The target was LSm3, a U6 snRNA-associated Sm-like protein from Sordariomycetes fungi. The site was an exposed edge of its β-sheet, together with the neighbouring loops and a short helix.

Target sequence: MADAGEEPHHVSEPLDLVRLLLNEVVFVKLRGDRELKGKLHAYDSHCNLVLGEVEETIYTVDEDDDDDELKTISRKSEMLFVRGDSVVLISPGVPF

Starting binder, an 82-residue minibinder: SEEEKKKFRILFYDPYDEKEILREISIFKKGNKLFLRVEDEYGKEVEKEMENEKKIIDFLKGMGVLLGAEEMILKAAKKVFQ

Here is the predicted structure of the unmutated complex.
């Protein structure tokens, strides 16, 4: 059935937007407890990523009973390969 | 130390634990021998002597390192080797 004629462009794929972010700083939210900010060097259709000059923010919970006790750990990497099954969101690294 | 060393890090999603596991890969030279070290964030590590850059690629392919990473790894190994 060839009734999908109202979709004339393949540019609407989410990964087409990621292409515009090549060599730019991106924010990446992962499925676990990590968020990344770094320069996007490469990606593929599975959202495997290669990031440079990366800062990881890792959210942890203290052992204390405090319900406000969210802590973060910051780590830096010159280069970070990220497997796509961990990636939830990729956005520009520009602050809102 | 005067050893040339290149490090890069890989985040793997572990579906068993449903979280990322960070592994650090080091390519370095001791004397005229080439080495690869893989260490996870829990302190577990493996270090192996590598005969050449090709063996490094083969080892990392076994770990599921794909996509342009071969070129990045070769560049790092070449820099260490030189």
């Amino acid at each position: 059935m060839a009734d999908a004629g109202e979709e004339p462009h393949h540019v609407s794929e989410p990964l087409d937007l990621v292409r515009l972010l090549l060599n730019e700083v991106v924010f990446v939210k992962l499925r676990g407890d990590r968020e990344l900010k770094g320069k996007l060097h490469a990606y593929d259709s599975h959202c495997n990523l290669v990031l440079g000059e990366v800062e990881e923010t890792i959210y942890t919970v203290d052992e204390d009973d405090d319900d406000d006790e969210l802590k973060t750990i910051s780590r830096k990497s010159e280069m970070l390969f990220v497997r796509g099954d961990s990636v939830v969101l990729i956005s520009p690294g520009v602050p809102f | 130390s005067e050893e040339e060393k290149k490090k890069f890090r890989i985040l793997f999603y572990d579906p068993y634990d449903e979280k990322e596991i960070l592994r650090e890969i080091s390519i370095f030279k001791k004397g005229n021998k080439l080495f690869l070290r893989v260490e996870d964030e829990y302190g577990k590590e493996v270090e192996k002597e590598m005969e050449n850059e090709k063996k490094i690629i083969d080892f990392l392919k076994g770990m599921g390192v794909l996509l342009g990473a071969e070129e990045m790894i070769l560049k790092a190994a070449k820099k260490v080797f030189q």

At the outset, the binder's first strand paired with the backbone of target Phe81 and Arg83, and its second helix lay against target Val50 and Met79. All the structures were computed models, and every binding outcome was a prediction drawn from them, not a measurement.

The F8W/I10L/Y13K mutant was predicted to lose affinity for the target. Binder Phe8 had rested on target Met79, Ile10 on target Phe81, and Tyr13 on target Arg31, Asp85 and Ser86. The mutant could not be placed reliably, so its contacts were unknown, and the starting design was kept.

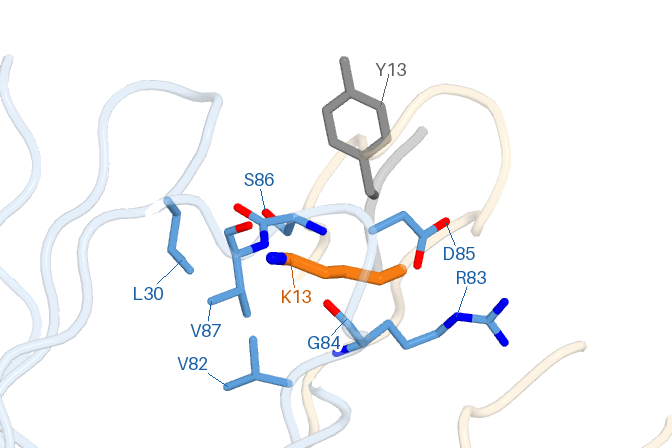
Y13K laid onto the earlier pose near target Arg83, Asp85 and Ser86, with the old side chain gray, the new one orange and target residues blue. Dashes in these pictures mark polar contacts in a single prediction; the text follows the consensus of the predictions, so the two can differ.

The predicted affinity of the Y13F/L67N mutant, set against the starting design, came out ahead. The binder shifted, and Phe13, lacking the tyrosine hydroxyl, lay against target Ser86 and made a backbone hydrogen bond to it. In a binder loop, Leu67 had only grazed target Asp44 and Asn48, whereas Asn67 leaned on target Arg83. A polar side chain plausibly suited those polar surroundings, though the gain could not be assigned to either edit. Both were carried forward.

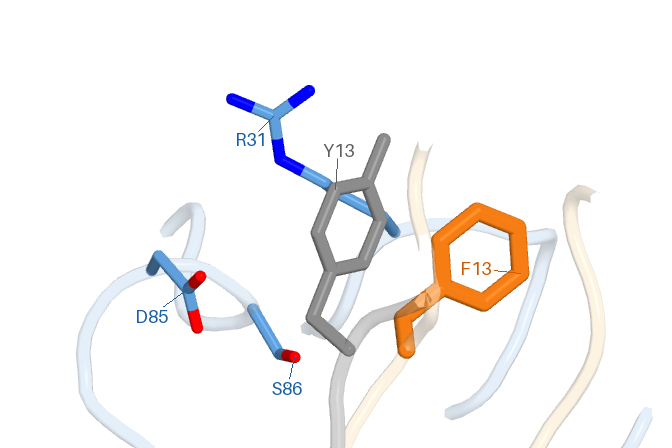
Y13F beside target Arg31, Asp85 and Ser86.

I10T with L66K was classed as strongly affinity-reducing in the prediction. Binder Ile10 had covered target Phe81, while Leu66 only brushed that ring and target Asn48. No dependable pose emerged, but putting polar and charged groups near an aromatic surface may have been costly.

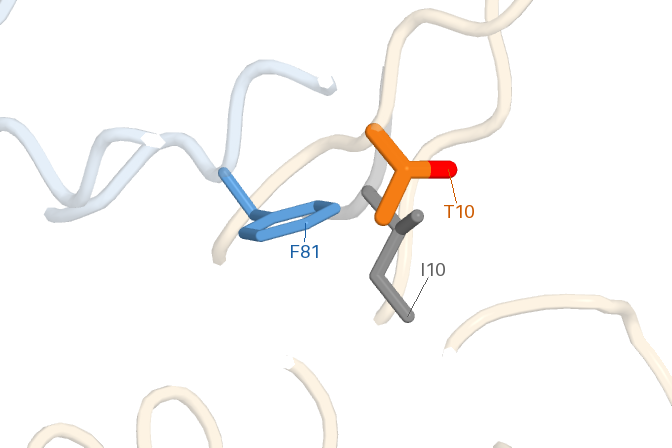
I10T beside target Phe81.

The F8Y/A69S mutant was expected to bind more weakly than the best design so far. Each edit added a hydroxyl at a contact: binder Phe8 had touched target Met79, and Ala69 had sat against target Asn48 and Phe81. Those hydroxyls may have lacked partners, although the pose was too uncertain to tell.

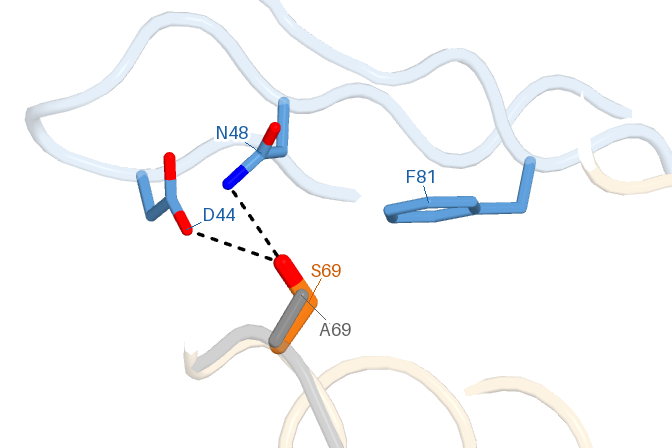
A69S near target Asp44, Asn48 and Phe81.

For the D14N/A77M mutant, modelled affinity came out ahead, and both edits were kept. Neither binder position, one in a loop and one in the second helix, held a steady target contact before or after. Elsewhere, binder Asn67 gained a backbone hydrogen bond to target Asn48 and Lys79 settled against target Met79, so any benefit was probably indirect.

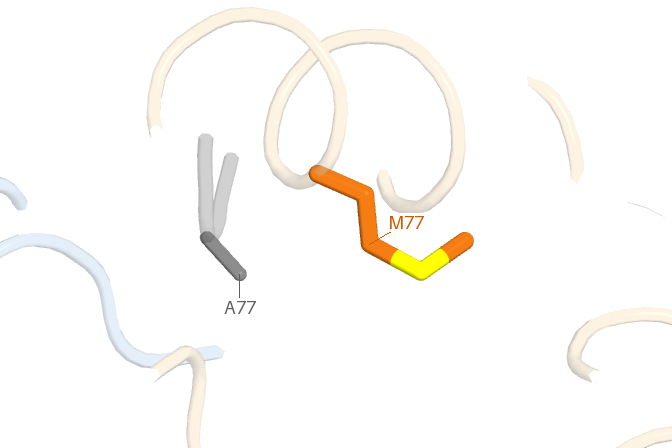
A77M, with no target residue close enough to be drawn.

The prediction marked K7R/M72Y/K79Q as sharply affinity-reducing. Binder Met72 had spread across target Ala42, Tyr43, Asp44, Asn48, Leu49 and Val50, but the stiffer Tyr72 reached only Ala42 and Asp44. Binder Gln79 lost the lysine's hydrogen bond to target His41 and its contact with target Met79. Position 7 stayed at the margin, which made the two helix edits the likelier causes.

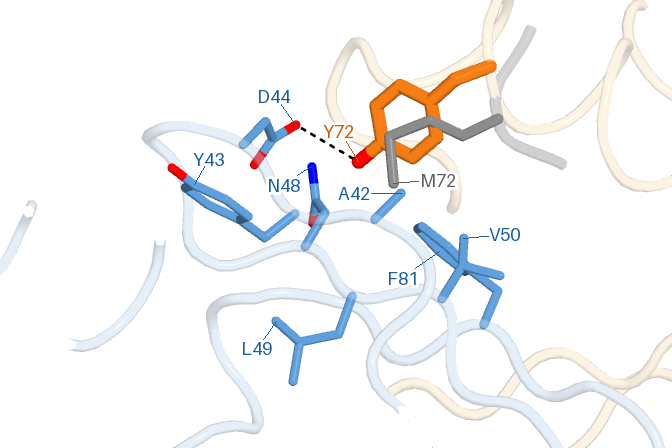
M72Y among target Ala42, Tyr43, Asp44, Asn48 and Val50.

The F13Y/N67K mutant was predicted to lose much of its affinity. Binder Tyr13 still touched target Arg31 but lacked the backbone hydrogen bond to target Ser86. Binder Asn67 had made backbone hydrogen bonds to target His46 and Asn48 and rested on target Arg83, whereas Lys67 held no lasting contact. A positive charge may have been unwelcome beside that arginine.

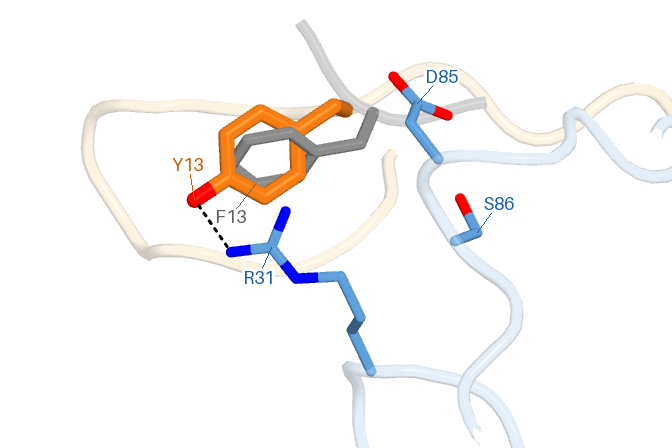
F13Y near target Arg31, Asp85 and Ser86.

Against the best design so far, the computed affinity of F8M/R9N/E20D came out about even, and the edits were not adopted. Binder Met8 kept target Met79 but let go of Leu80 and Phe81, while binder Asp20 preserved the salt bridge to target Arg31. Binder Asn9 retained the strand pairing and gave up a salt bridge to target Glu56. It also removed a positive charge near target Arg34 and Arg75, which may have compensated.

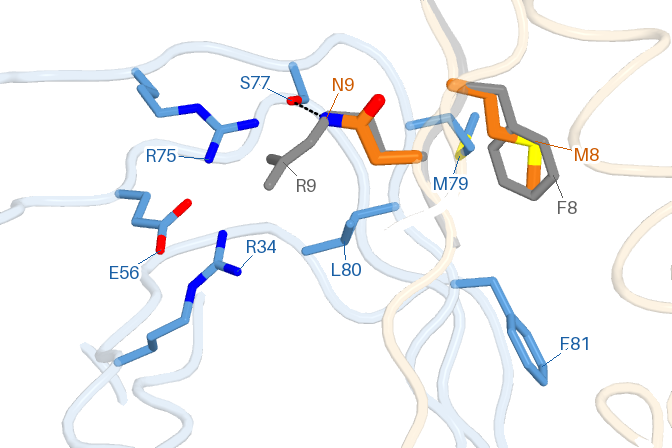
R9N and F8M near target Arg34, Glu56, Arg75, Met79 and Phe81.

R9A with E24D was scored as affinity-neutral in the model and was also set aside. Even alanine at binder position 9 kept the backbone hydrogen bonds to target Met79 and Phe81, suggesting that the main chain mattered more than the arginine. Binder Asp24, on the second strand, maintained the salt bridge to target Arg75 but lay near the like charge of target Glu56.

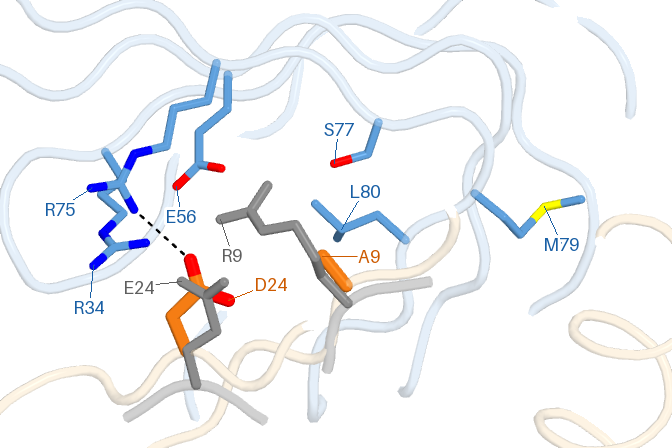
R9A and E24D near target Arg34, Glu56, Arg75 and Met79.

The K7R/E53L/F59Y mutant was predicted to gain affinity and became the best design so far. Binder Arg7, like the lysine, merely skimmed target Glu78 and Met79, and positions 53 and 59 in the first helix had no steady target contact. The contacts did not explain the gain.

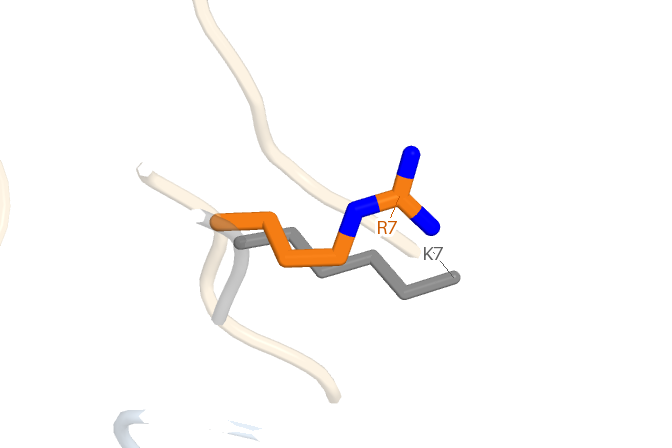
K7R, with no target residue near enough to be shown.

The expected affinity of the G64Q/V80D mutant fell behind that of the best design so far. Binder Gln64 kept the glycine's backbone hydrogen bond to target Arg83. At the end of the binder's second helix, Asp80 still touched target Met79 but brought a negative charge close to target Glu78, a plausible source of the loss.

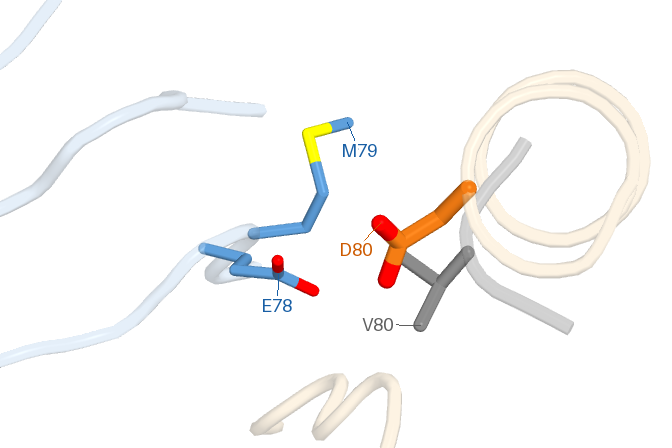
V80D beside target Glu78 and Met79.

K6L with R9Q was annotated as strongly affinity-reducing in the prediction. Binder Lys6 had hardly met target Glu78, whereas Leu6 lay on target Met79 and Leu80. Binder Gln9 hydrogen-bonded to target Glu56, and its backbone paired with target Phe81 and Arg83 instead of Met79 and Phe81. Binder Phe13 also lost its bond to target Ser86. Since asparagine and alanine had been tolerated at position 9, the slipped strand register was a likelier cause than the missing arginine.

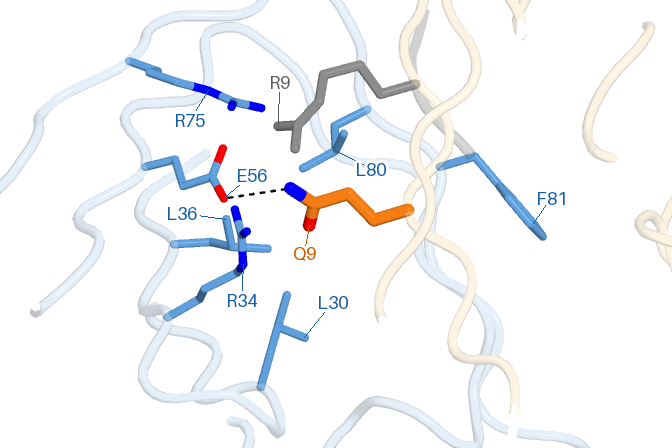
R9Q near target Arg34, Glu56, Arg75, Leu80 and Phe81.

The L11I/A69F/I73L mutant was modelled as binding far more weakly. Binder Ile11 kept the strand pairing and added contact with target Leu30, and Leu73 stayed on target Phe81 as the isoleucine had. Binder Phe69, however, touched target Asn48 without reaching Phe81, suggesting that the ring did not fit where alanine had.

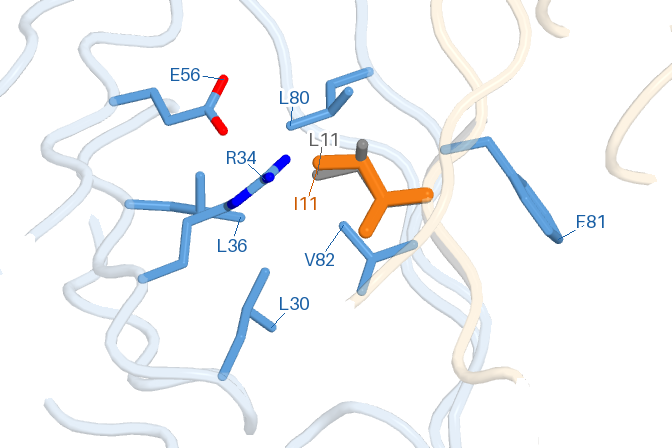
L11I near target Leu30, Leu80, Phe81 and Val82.

The predicted affinity of V38Y/I56V/K61R came out ahead of the best design so far, and all three edits were carried forward. These positions, in the binder's third strand and first helix, had no steady target contact in either form. Binder Gly64 even lost its backbone hydrogen bond to target Arg83, so the contacts left the improvement unexplained.

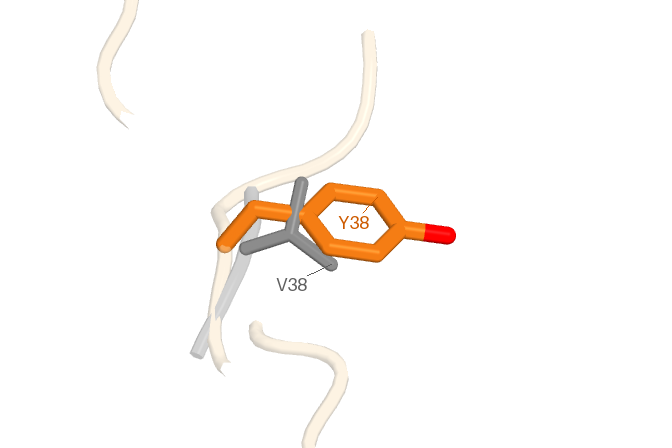
V38Y, with no target residue within drawing distance.

The model classed E20L/A69L as heavily affinity-reducing. Binder Leu20 could not replace the glutamate's salt bridge to target Arg31 and made no stable contact. Binder Leu69 still touched target Asn48 and Phe81, but nearby Asn67 lost its hydrogen bonds to that target asparagine, perhaps displaced by the extra bulk.

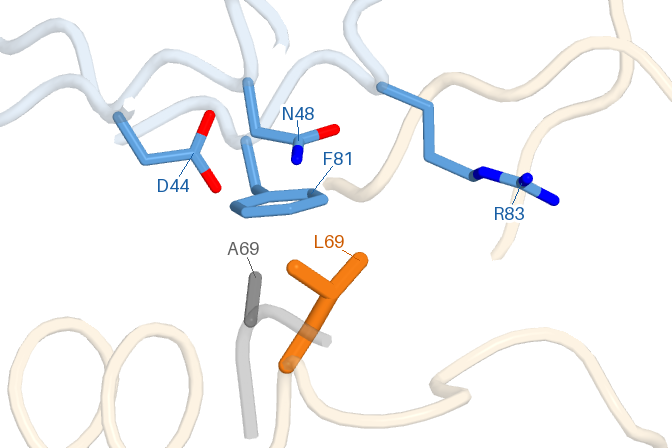
A69L among target Asp44, Asn48, Phe81 and Arg83.

The R7L/N67I mutant was predicted to suffer a large loss of affinity. Binder position 7 remained peripheral. Binder Ile67 gave up the asparagine's hydrogen bonds to target His46 and Asn48 and its contact with target Arg83, while Ala69 came away from target Asn48. A branched hydrocarbon seemed poorly matched to this polar patch.

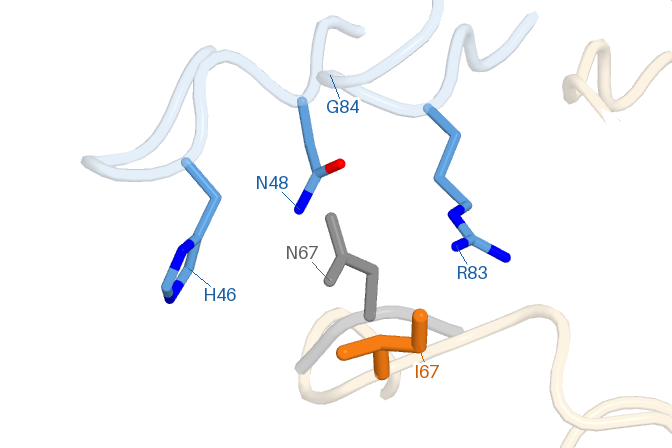
N67I near target His46, Asn48 and Arg83.

For L11M/L22E/N67Q, computed affinity came out behind the best design so far. Binder Met11 kept the strand pairing and added contacts with target Leu30 and Leu80. Binder Glu22 traded the leucine's contact with target Arg34 for a hydrogen bond to target Ser86. Binder Gln67 only grazed target Arg83 and lost the bonds to target His46 and Asn48, suggesting that length mattered there as well as polarity.

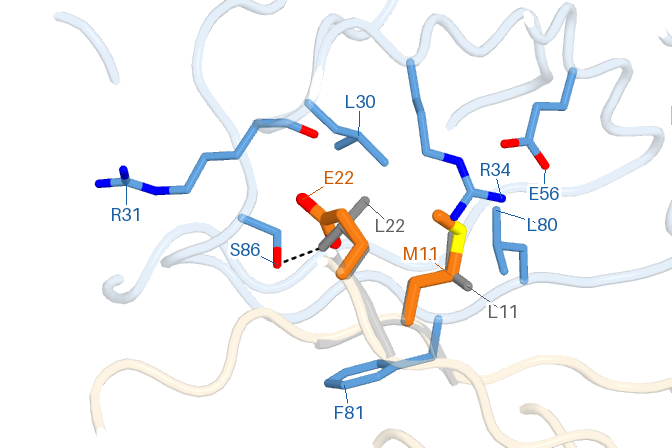
L11M and L22E near target Leu30, Arg34, Leu80 and Ser86.

E4R with G64P was rated affinity-neutral in the prediction and was not retained. Binder Glu4 had scarcely reached target Lys76, and Arg4 made no steady contact. Binder Pro64 restored a backbone hydrogen bond to target Arg83, with no evident net benefit.

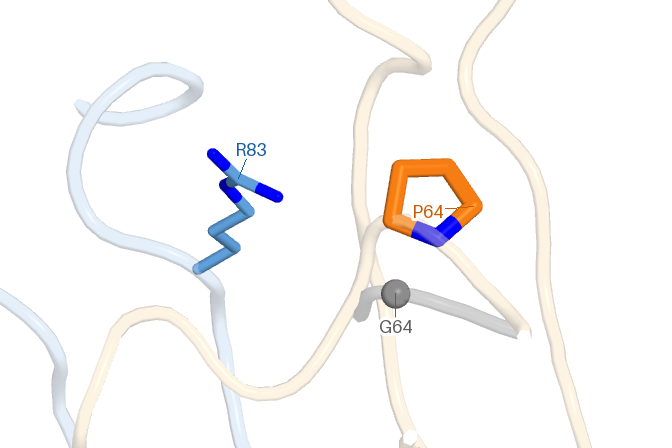
G64P beside target Arg83.

The best design overall was therefore the one completed by V38Y/I56V/K61R, which also carried Y13F, L67N, D14N, A77M, K7R, E53L and F59Y. It was predicted to bind far better than the starting design, with a confidently modelled interface.

Final binder: SEEEKKRFRILFFNPYDEKEILREISIFKKGNKLFLRYEDEYGKEVEKEMENLKKVIDYLRGMGVLNGAEEMILKAMKKVFQ

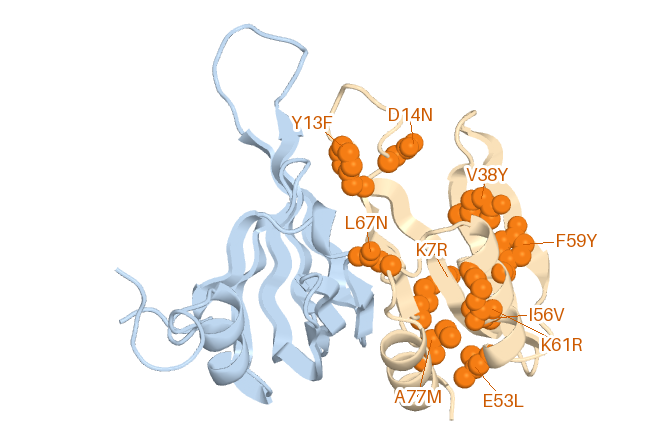
The whole final complex, with the target pale blue, the binder pale orange and side chains that differ from the start as orange spheres.

The predictions favored a binder strand paired in register with target Met79, Phe81 and Arg83 through binder positions 9 and 11, with the side chain at 9 fairly free to vary. Around target Met79, Phe81 and Val50 they favored nonpolar groups: binder Phe8, Ile10 and Ile73, a small Ala69 and a flexible Met72. The polar margins were best served by binder Asn67 against target His46, Asn48 and Arg83, Phe13 beside target Arg31 and Ser86, and acidic residues at 20 and 24 facing target Arg31 and Arg75.

Predicted affinity fell in mutants that enlarged binder position 69, replaced Asn67, put tyrosine at 72, removed the acid at 20, added polar groups near target Phe81 or placed an acid beside target Glu78. Because edits always came in groups, these preferences were inferences, and several predicted gains came from positions with little or no target contact.